Nanobody design against a Micromonosporaceae CAP domain-containing protein

The target was a CAP domain-containing protein from Micromonosporaceae, possibly one domain of a longer chain.

Target sequence: MTENKALTAAARTHSAWMAQTGTFSHTGNAGSNFVARAKAAGYAKPSAENIAYGYRTADTVVQGWMNSTGHRTNILNCKSTTVGVGVVFSASGTPYYTQDFGF

Starting nanobody, numbered sequentially along the chain: QVQLVETGGGLVQPGGSLKLSCAASGSDFSFDNMGWYRQAPGKQRELVATMLPGGIIFSEDSVKGRFTISRDNAKNTVYLQMNSLKPEDTAVYYCNAFNEDDPDEQYWGQGTQVTVSS

In silico complex, binder last:
């Protein structure tokens, strides 16, 4: 699975929105879902999204996603070929993570 | 139906302590995320502390070292021990719970008032 810059940009934008608003949700700015955000960043075929908050390291967030059935399914999906990850800290120090996948 | 009920709020002097409790009740349930938010008048609700899956704890910068979150799974209860309280800690404190798989289905208590005033 290969990093994609458009998916990374979409993921960072959503993490920034979550960090700025304090809202932890797959629904983002202007009511967007991950499909809309990925396409706006220039990626045509988004496949899935994982989000998390509060984990202090990338290793711990990945472990948290792998211990969750829905998140693990998105990570292990063989049809996904690309991935982008964004992390943004809020003003109070809370990290927000977004992981977007593509076909 | 899940119900979250906060208790333990009140009036306390600066430097004092309070312990908040949030009991989760309803049909057979388990949440892998339980935590506390607070909202002062005219301000946005903010995360205070949360217990993540696997017992991982996060606390926001302003309460780090002063507030301690803990959980009693046998009682389906999350606690917030608040020490060295300051007037800026005055807020309504809300319990929050959800499963990491479904972050769009979150549960909130009705809140308990904490007032720190000399």
């Amino acid at each position: 699975m290969t990093e994609n810059k458009a998916l990374t940009a979409a993921a960072r934008t959503h993490s920034a929105w979550m960090a700025q608003t304090g809202t932890f949700s797959h629904t983002g700015n202007a009511g967007s879902n991950f499909v809309a955000r990925a396409k706006a960043a220039g990626y045509a075929k988004p496949s899935a999204e994982n989000i998390a908050y509060g984990y202090r390291t990338a290793d711990t967030v990945v472990q948290g996603w792998m211990n969750s059935t829905g998140h693990r399914t998105n990570i292990l999906n063989c049809k996904s070929t690309t991935v982008g990850v964004g992390v943004v800290f809020s003003a109070s120090g809370t990290p927000y993570y977004t992981q977007d996948f593509g076909f | 139906q899940v119900q979250l009920v906060e208790t333990g709020g009140g009036l306390v002097q600066p430097g004092g302590s309070l312990k908040l409790s949030c009991a989760a009740s309803g049909s057979d349930f388990s949440f892998d995320n339980m935590g506390w938010y607070r909202q002062a008048p005219g301000k946005q609700r903010e995360l205070v502390a949360t217990m993540l899956p696997g017992g991982i704890i996060f606390s926001e910068d302003s309460v780090k070292g002063r507030f301690t979150i803990s959980r009693d799974n046998a009682k389906n209860t999350v606690y917030l021990q608040m020490n060295s309280l300051k007037p800026e800690d005055t807020a309504v404190y809300y319990c929050n719970a959800f499963n990491e798989d479904d972050p769009d289905e979150q549960y909130w208590g009705q809140g308990t008032q904490v007032t720190v005033s000399s």

All structures and binding effects described here were computed, and none is an experimental finding.

Trial 1. The replacement L52I was made in CDR2 of the starting nanobody, where Leu52 lay against the target's Tyr53, Gly54 and Tyr55. The model expected binding to fall sharply. It found no reliable placement for the variant. Isoleucine is as large and greasy as leucine but branches closer to the backbone, so the result suggested that shape mattered at this position.

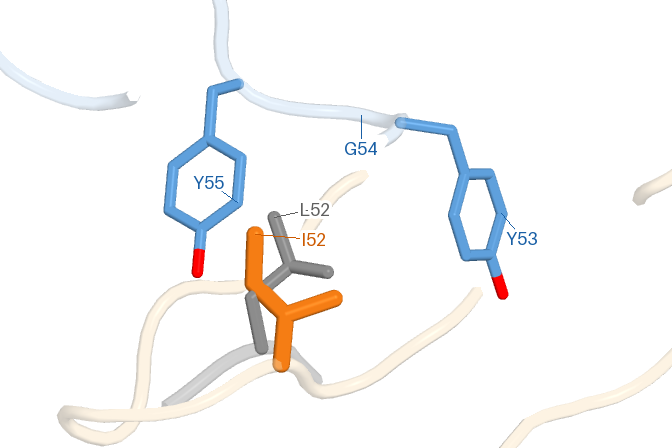
L52I beside the target's Tyr53, Gly54 and Tyr55, with the old side chain in gray, the new one in orange and target residues in blue. Only one of the repeated predictions is pictured each time, with dashes for its possible hydrogen bonds; the description keeps to bonds found in a majority of the models.

Trial 2. D104F was made in CDR3, where Asp104 hydrogen-bonded to the target's Ser25 and to the backbone of His26. The replacement was predicted to weaken the interaction greatly. No convincing complex emerged. A phenyl ring cannot make either hydrogen bond, and its bulk probably suited this polar loop poorly.

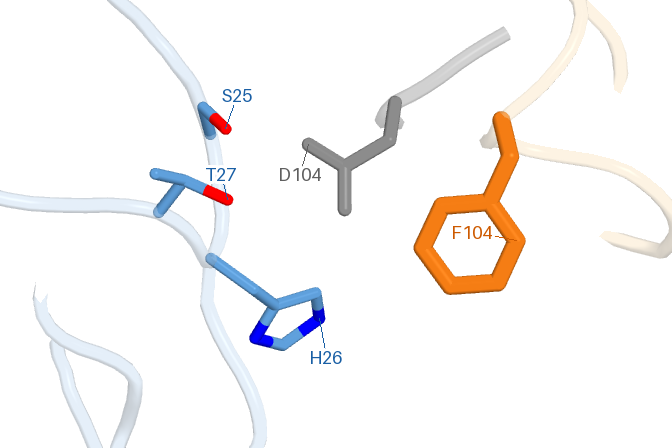
D104F laid onto the earlier design's pose, near the target's Ser25, His26 and Thr27.

Trial 3. D104Q exchanged the same aspartate, the partner of the target's Ser25 and His26, for a neutral amide one carbon longer. On the target, this was a probable large impairment. The binding mode was again uncertain. Since glutamine can form hydrogen bonds, polarity alone seemed insufficient, and the site probably needed the short reach of aspartate, its charge, or both.

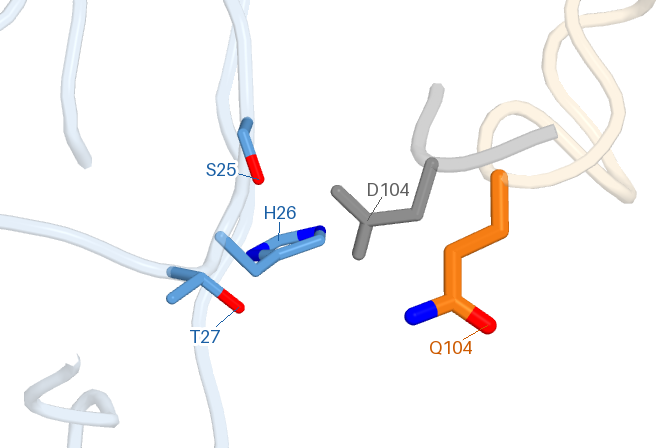
D104Q laid onto the earlier design's pose, near the target's Ser25, His26 and Thr27.

Trial 4. D101E lengthened an acidic CDR3 residue that hydrogen-bonded to the target's Ser68 and to the backbone of Gly70. In predicted binding, the variant was improved, and it became the running best. Glu101 kept both bonds, added one to the backbone of Thr69, and rested against Ser68 and Thr69. Elsewhere, the nanobody's Gln44 lost its bond to the backbone of the target's Thr21. Thr69 and Gly70 begin a helix, where exposed backbone NH groups tend to welcome a carboxylate, and the extra carbon probably helped the acid reach them.

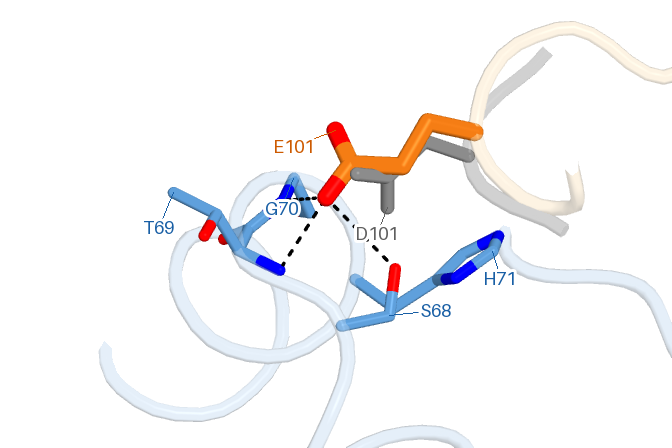
D101E beside the target's Ser68, Thr69, Gly70 and His71.

Trial 5. N33F was made in CDR1 of the running best, which now carried D101E. Asn33 only grazed the target's Tyr53. The computed verdict was a large loss. The variant could not be placed with confidence. So faint an original contact did not explain the result, though a large ring may have crowded the nanobody residues gathered around Tyr53.

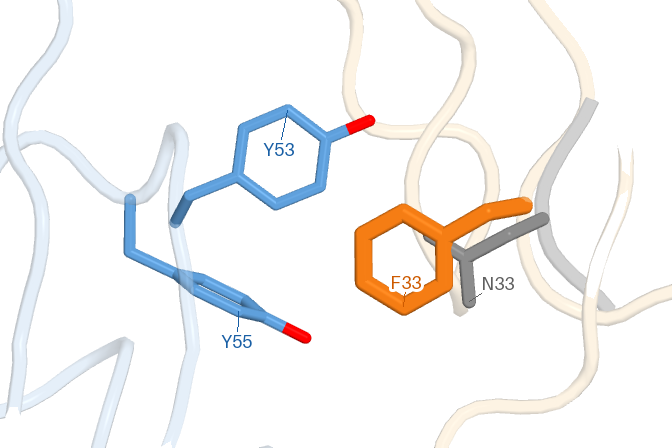
N33F near the target's Tyr53 and Tyr55.

Trial 6. Q106M was made in CDR3, where Gln106 hydrogen-bonded to the backbone of the target's Phe24. The model expected binding to fall. Met106 lay against Phe24 but made no hydrogen bond. Farther away, the nanobody's Thr50 lost both its bond and its packing with the target's Tyr53, and Leu52 also lost touch with that tyrosine. The amide may have been an anchor that helped keep the rest of the interface seated.

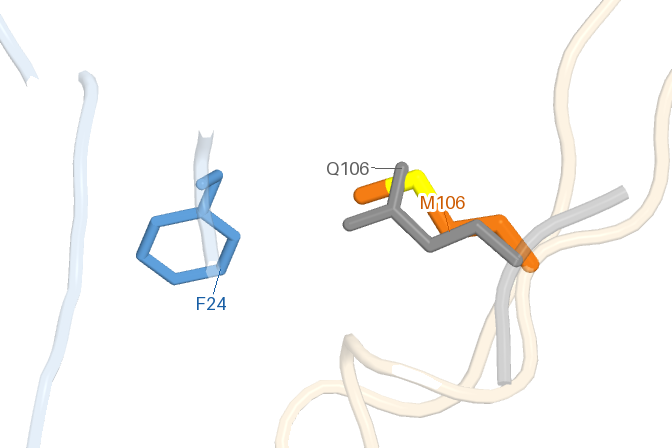
Q106M beside the target's Phe24.

Trial 7. E101Q removed the charge from Glu101, which bonded to the target's Ser68 and to the backbone of Thr69 and Gly70. The replacement weakened the modelled interaction. Gln101 kept the bond to Ser68 and touched Gly70, but both backbone bonds were gone. With length essentially unchanged, the comparison pointed to the carboxylate as the group this helix end preferred.

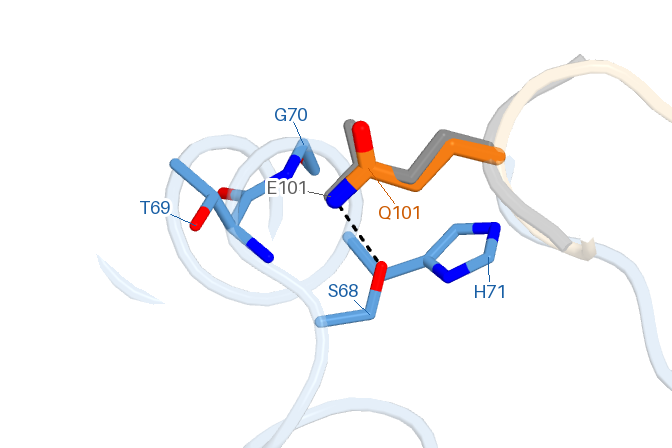
E101Q beside the target's Ser68, Thr69, Gly70 and His71.

Trial 8. F58L was made in CDR2, where Phe58 in the running best contacted the target's Gly54, Arg56, Thr94 and Pro95. The prediction was a severe impairment. No dependable pose was obtained. Leucine kept the hydrophobic character but gave up the flat ring, which probably lay against the exposed backbone at Gly54 better than a branched chain could.

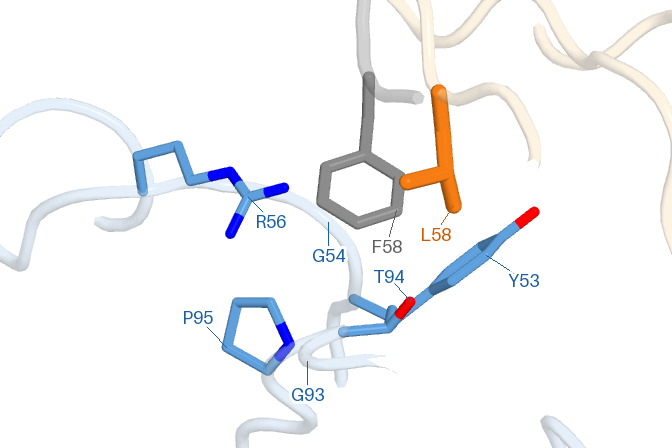
F58L among the target's Tyr53, Gly54, Arg56, Gly93, Thr94 and Pro95.

Trial 9. L52I was tried again, now alongside D101E, with Leu52 still resting on the target's Tyr53, Gly54 and Tyr55. In computed binding, the variant was impaired relative to the running best. This time a pose was obtained, and Ile52 touched the same target residues. However, the nanobody's Leu47 lost contact with Tyr53 and its Phe58 with Gly54 and Pro95, while its Glu100 gained packing against Tyr55. The altered branching appeared to keep the local contacts at the cost of the fit nearby.

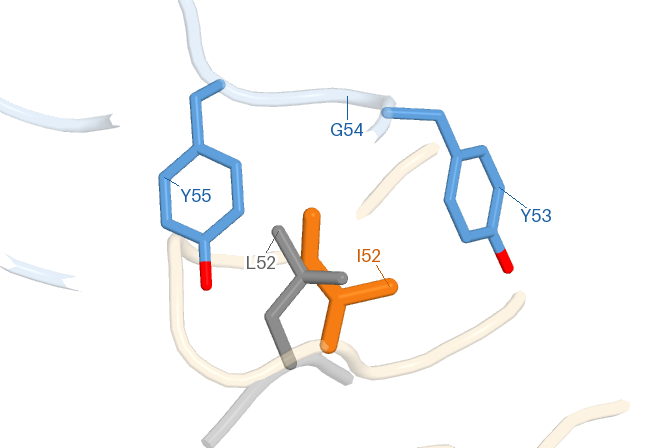
L52I, in the design carrying D101E, beside the target's Tyr53, Gly54 and Tyr55.

Trial 10. F98Y added a hydroxyl to the CDR3 ring that packed against the target's Phe24 and Tyr53. The predicted verdict was a heavy loss. The model settled on no trustworthy arrangement of the chains. This aromatic patch may have had neither room for the hydroxyl nor a partner to repay the cost of burying it.

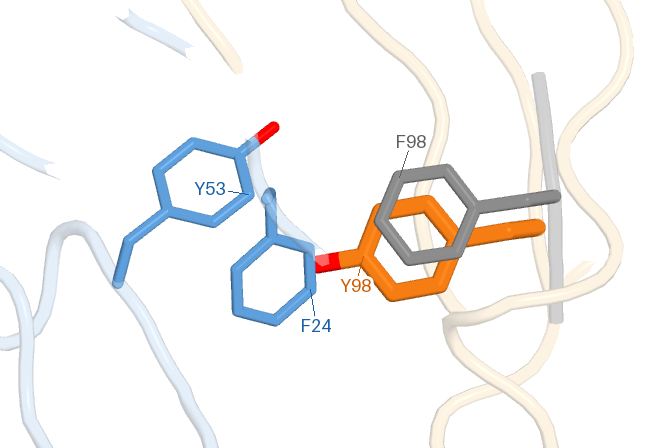
F98Y beside the target's Phe24 and Tyr53.

Trial 11. F58H put a smaller, polar ring in place of Phe58, which touched the target's Gly54, Arg56, Thr94 and Pro95. The model expected binding to rise, and the variant became the running best. His58 gave up Arg56 and Pro95 but stayed against Gly54 and Thr94, and it added a hydrogen bond to Thr94. The nanobody's Gln44 also regained its bond to the backbone of the target's Thr21. Read alongside F58L, this suggested that a flat ring was the essential feature and that a ring nitrogen could make further use of the site.

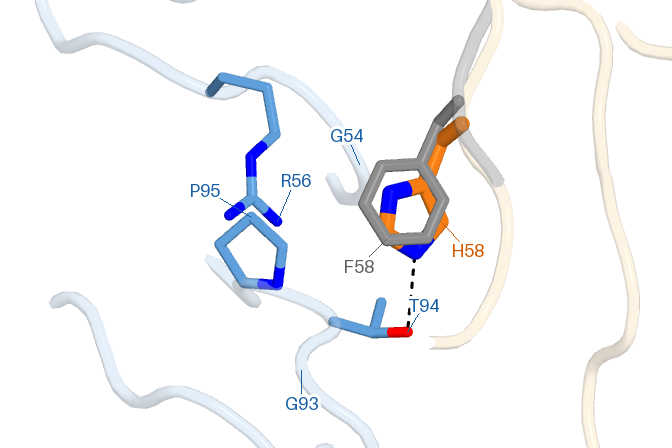
F58H among the target's Gly54, Arg56, Gly93, Thr94 and Pro95.

Trial 12. L52G was made on the running best, now carrying D101E and F58H. It removed the side chain that covered the target's Tyr53, Gly54 and Tyr55. The replacement was predicted to weaken the interaction severely. The variant had no well-defined pose. Glycine presumably left that surface uncovered and may also have made CDR2 more flexible.

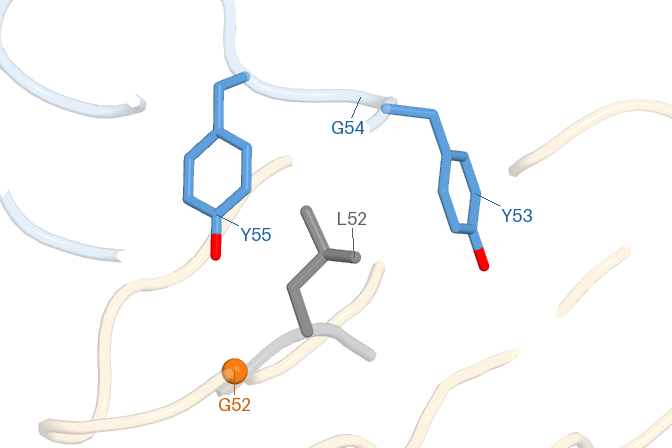
L52G beside the target's Tyr53, Gly54 and Tyr55.

Trial 13. L52D put a carboxylate where Leu52 met the target's Tyr53, Gly54 and Tyr55. On the target, this was a probable major impairment. No credible placement was found. Aspartate branches at the same carbon as leucine, but it is shorter and charged, and shedding its water against this largely aromatic surface was likely costly.

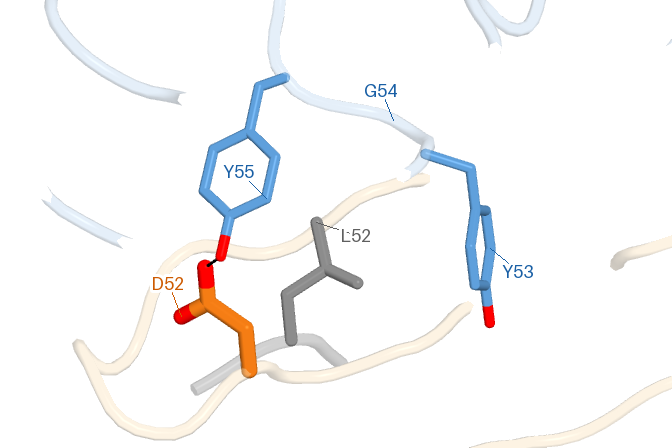
L52D beside the target's Tyr53, Gly54 and Tyr55.

Trial 14. E101I placed a branched hydrophobic residue where Glu101 bonded to the target's Ser68, Thr69 and Gly70. In modelled binding, the variant was badly impaired. The nanobody adopted a different pose, with Ile101 against the target's Ala52, Tyr55, Trp65 and His71 and its backbone bonded to His71. These new contacts evidently did not compensate for the lost arrangement. As with glutamine, the likely problem was the missing carboxylate, and isoleucine could not even keep the bond to Ser68.

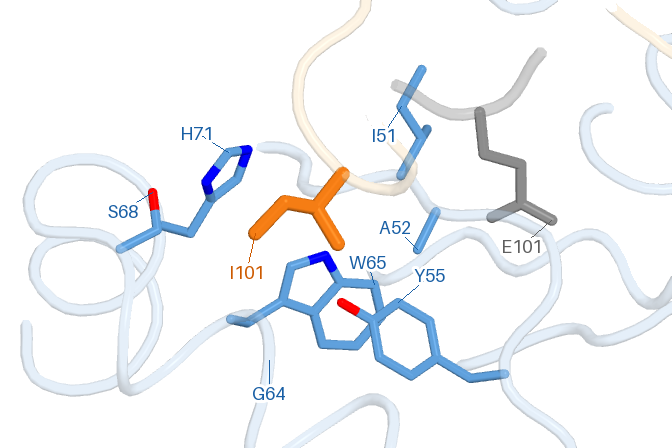
E101I with the old binder laid onto the new pose, near the target's Ile51, Ala52, Tyr55, Trp65, Ser68 and His71.

Trial 15. L52A trimmed Leu52, which lay on the target's Tyr53, Gly54 and Tyr55, to a methyl group. The computed verdict was a large loss. The model could not position the variant reliably. Alanine is nonpolar and less flexible than glycine, so missing bulk was the simplest explanation. Taken together, the replacements here suggested a need for leucine's size, shape and hydrophobicity at once.

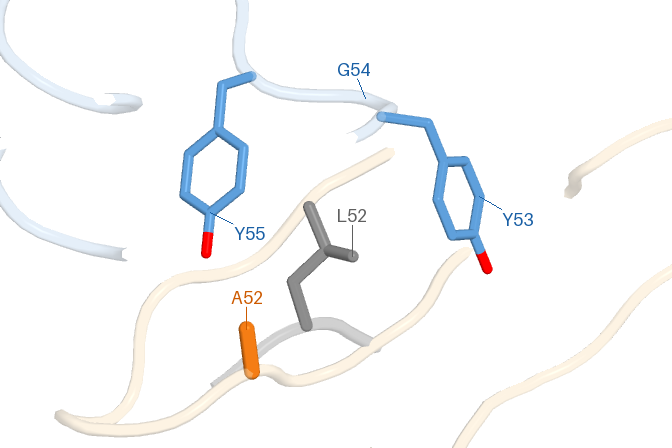
L52A beside the target's Tyr53, Gly54 and Tyr55.

Trial 16. E100V was made in CDR3, where Glu100 hydrogen-bonded to the target's Tyr55 and packed against His71. The model expected binding to rise sharply, and the variant became the running best. Val100 kept the His71 contact and gave up the Tyr55 bond. The nanobody's Asn33 gained a hydrogen bond to the target's Tyr53, while Glu101 lost its packing on Thr69 but kept its hydrogen bonds. These contacts only partly explained so large a gain. Valine may have spared the cost of partly burying a charge among the target's rings, or eased repulsion within an acidic CDR3.

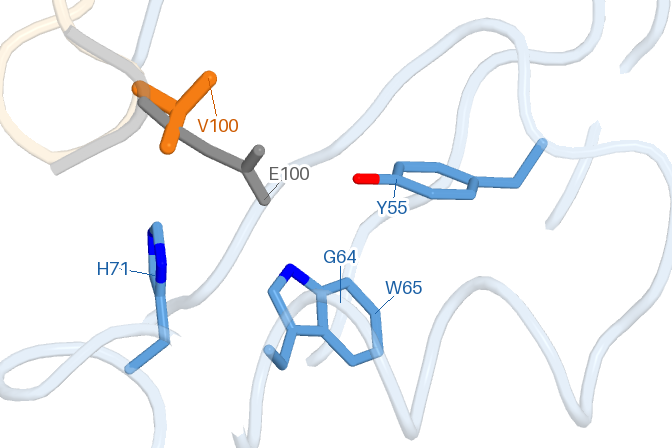
E100V near the target's Tyr55, Gly64, Trp65 and His71.

The best design overall carried D101E, F58H and E100V. It was predicted to bind far better than the starting nanobody, and its interface was modelled with confidence.

Final sequence: QVQLVETGGGLVQPGGSLKLSCAASGSDFSFDNMGWYRQAPGKQRELVATMLPGGIIHSEDSVKGRFTISRDNAKNTVYLQMNSLKPEDTAVYYCNAFNVEDPDEQYWGQGTQVTVSS

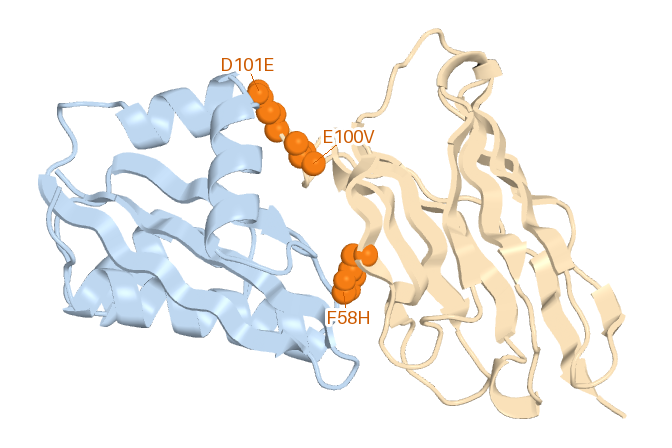
The whole final complex, with the target in pale blue, the nanobody in pale orange and the side chains changed by F58H, E100V and D101E as orange spheres.

The predictions favored close, shape-matched cover of the target's stretch from Tyr53 to Tyr55. That meant leucine at nanobody position 52, phenylalanine at 98 against the target's Phe24 and Tyr53, and a small polar residue such as asparagine at 33. Position 58 did best with a flat ring, preferably histidine, which could bond to the target's Thr94. The nanobody's Leu47, Thr50 and Ile56 also met this stretch, and its Glu60 and Asp61 bonded to the target's Ser92, but none of these was varied.

In CDR3, the predictions favored glutamate at 101 for the target's Ser68 and the helix backbone at Thr69 and Gly70, aspartate at 104 for Ser25 and His26, and glutamine at 106 for the backbone of Phe24. At 100, beside the target's His71, they preferred a compact nonpolar valine to an acid. They argued against shrinking, charging or rebranching Leu52, removing the ring at 58, adding bulk at 33 or a hydroxyl at 98, neutralizing 101 or 104, and giving up the amide at 106.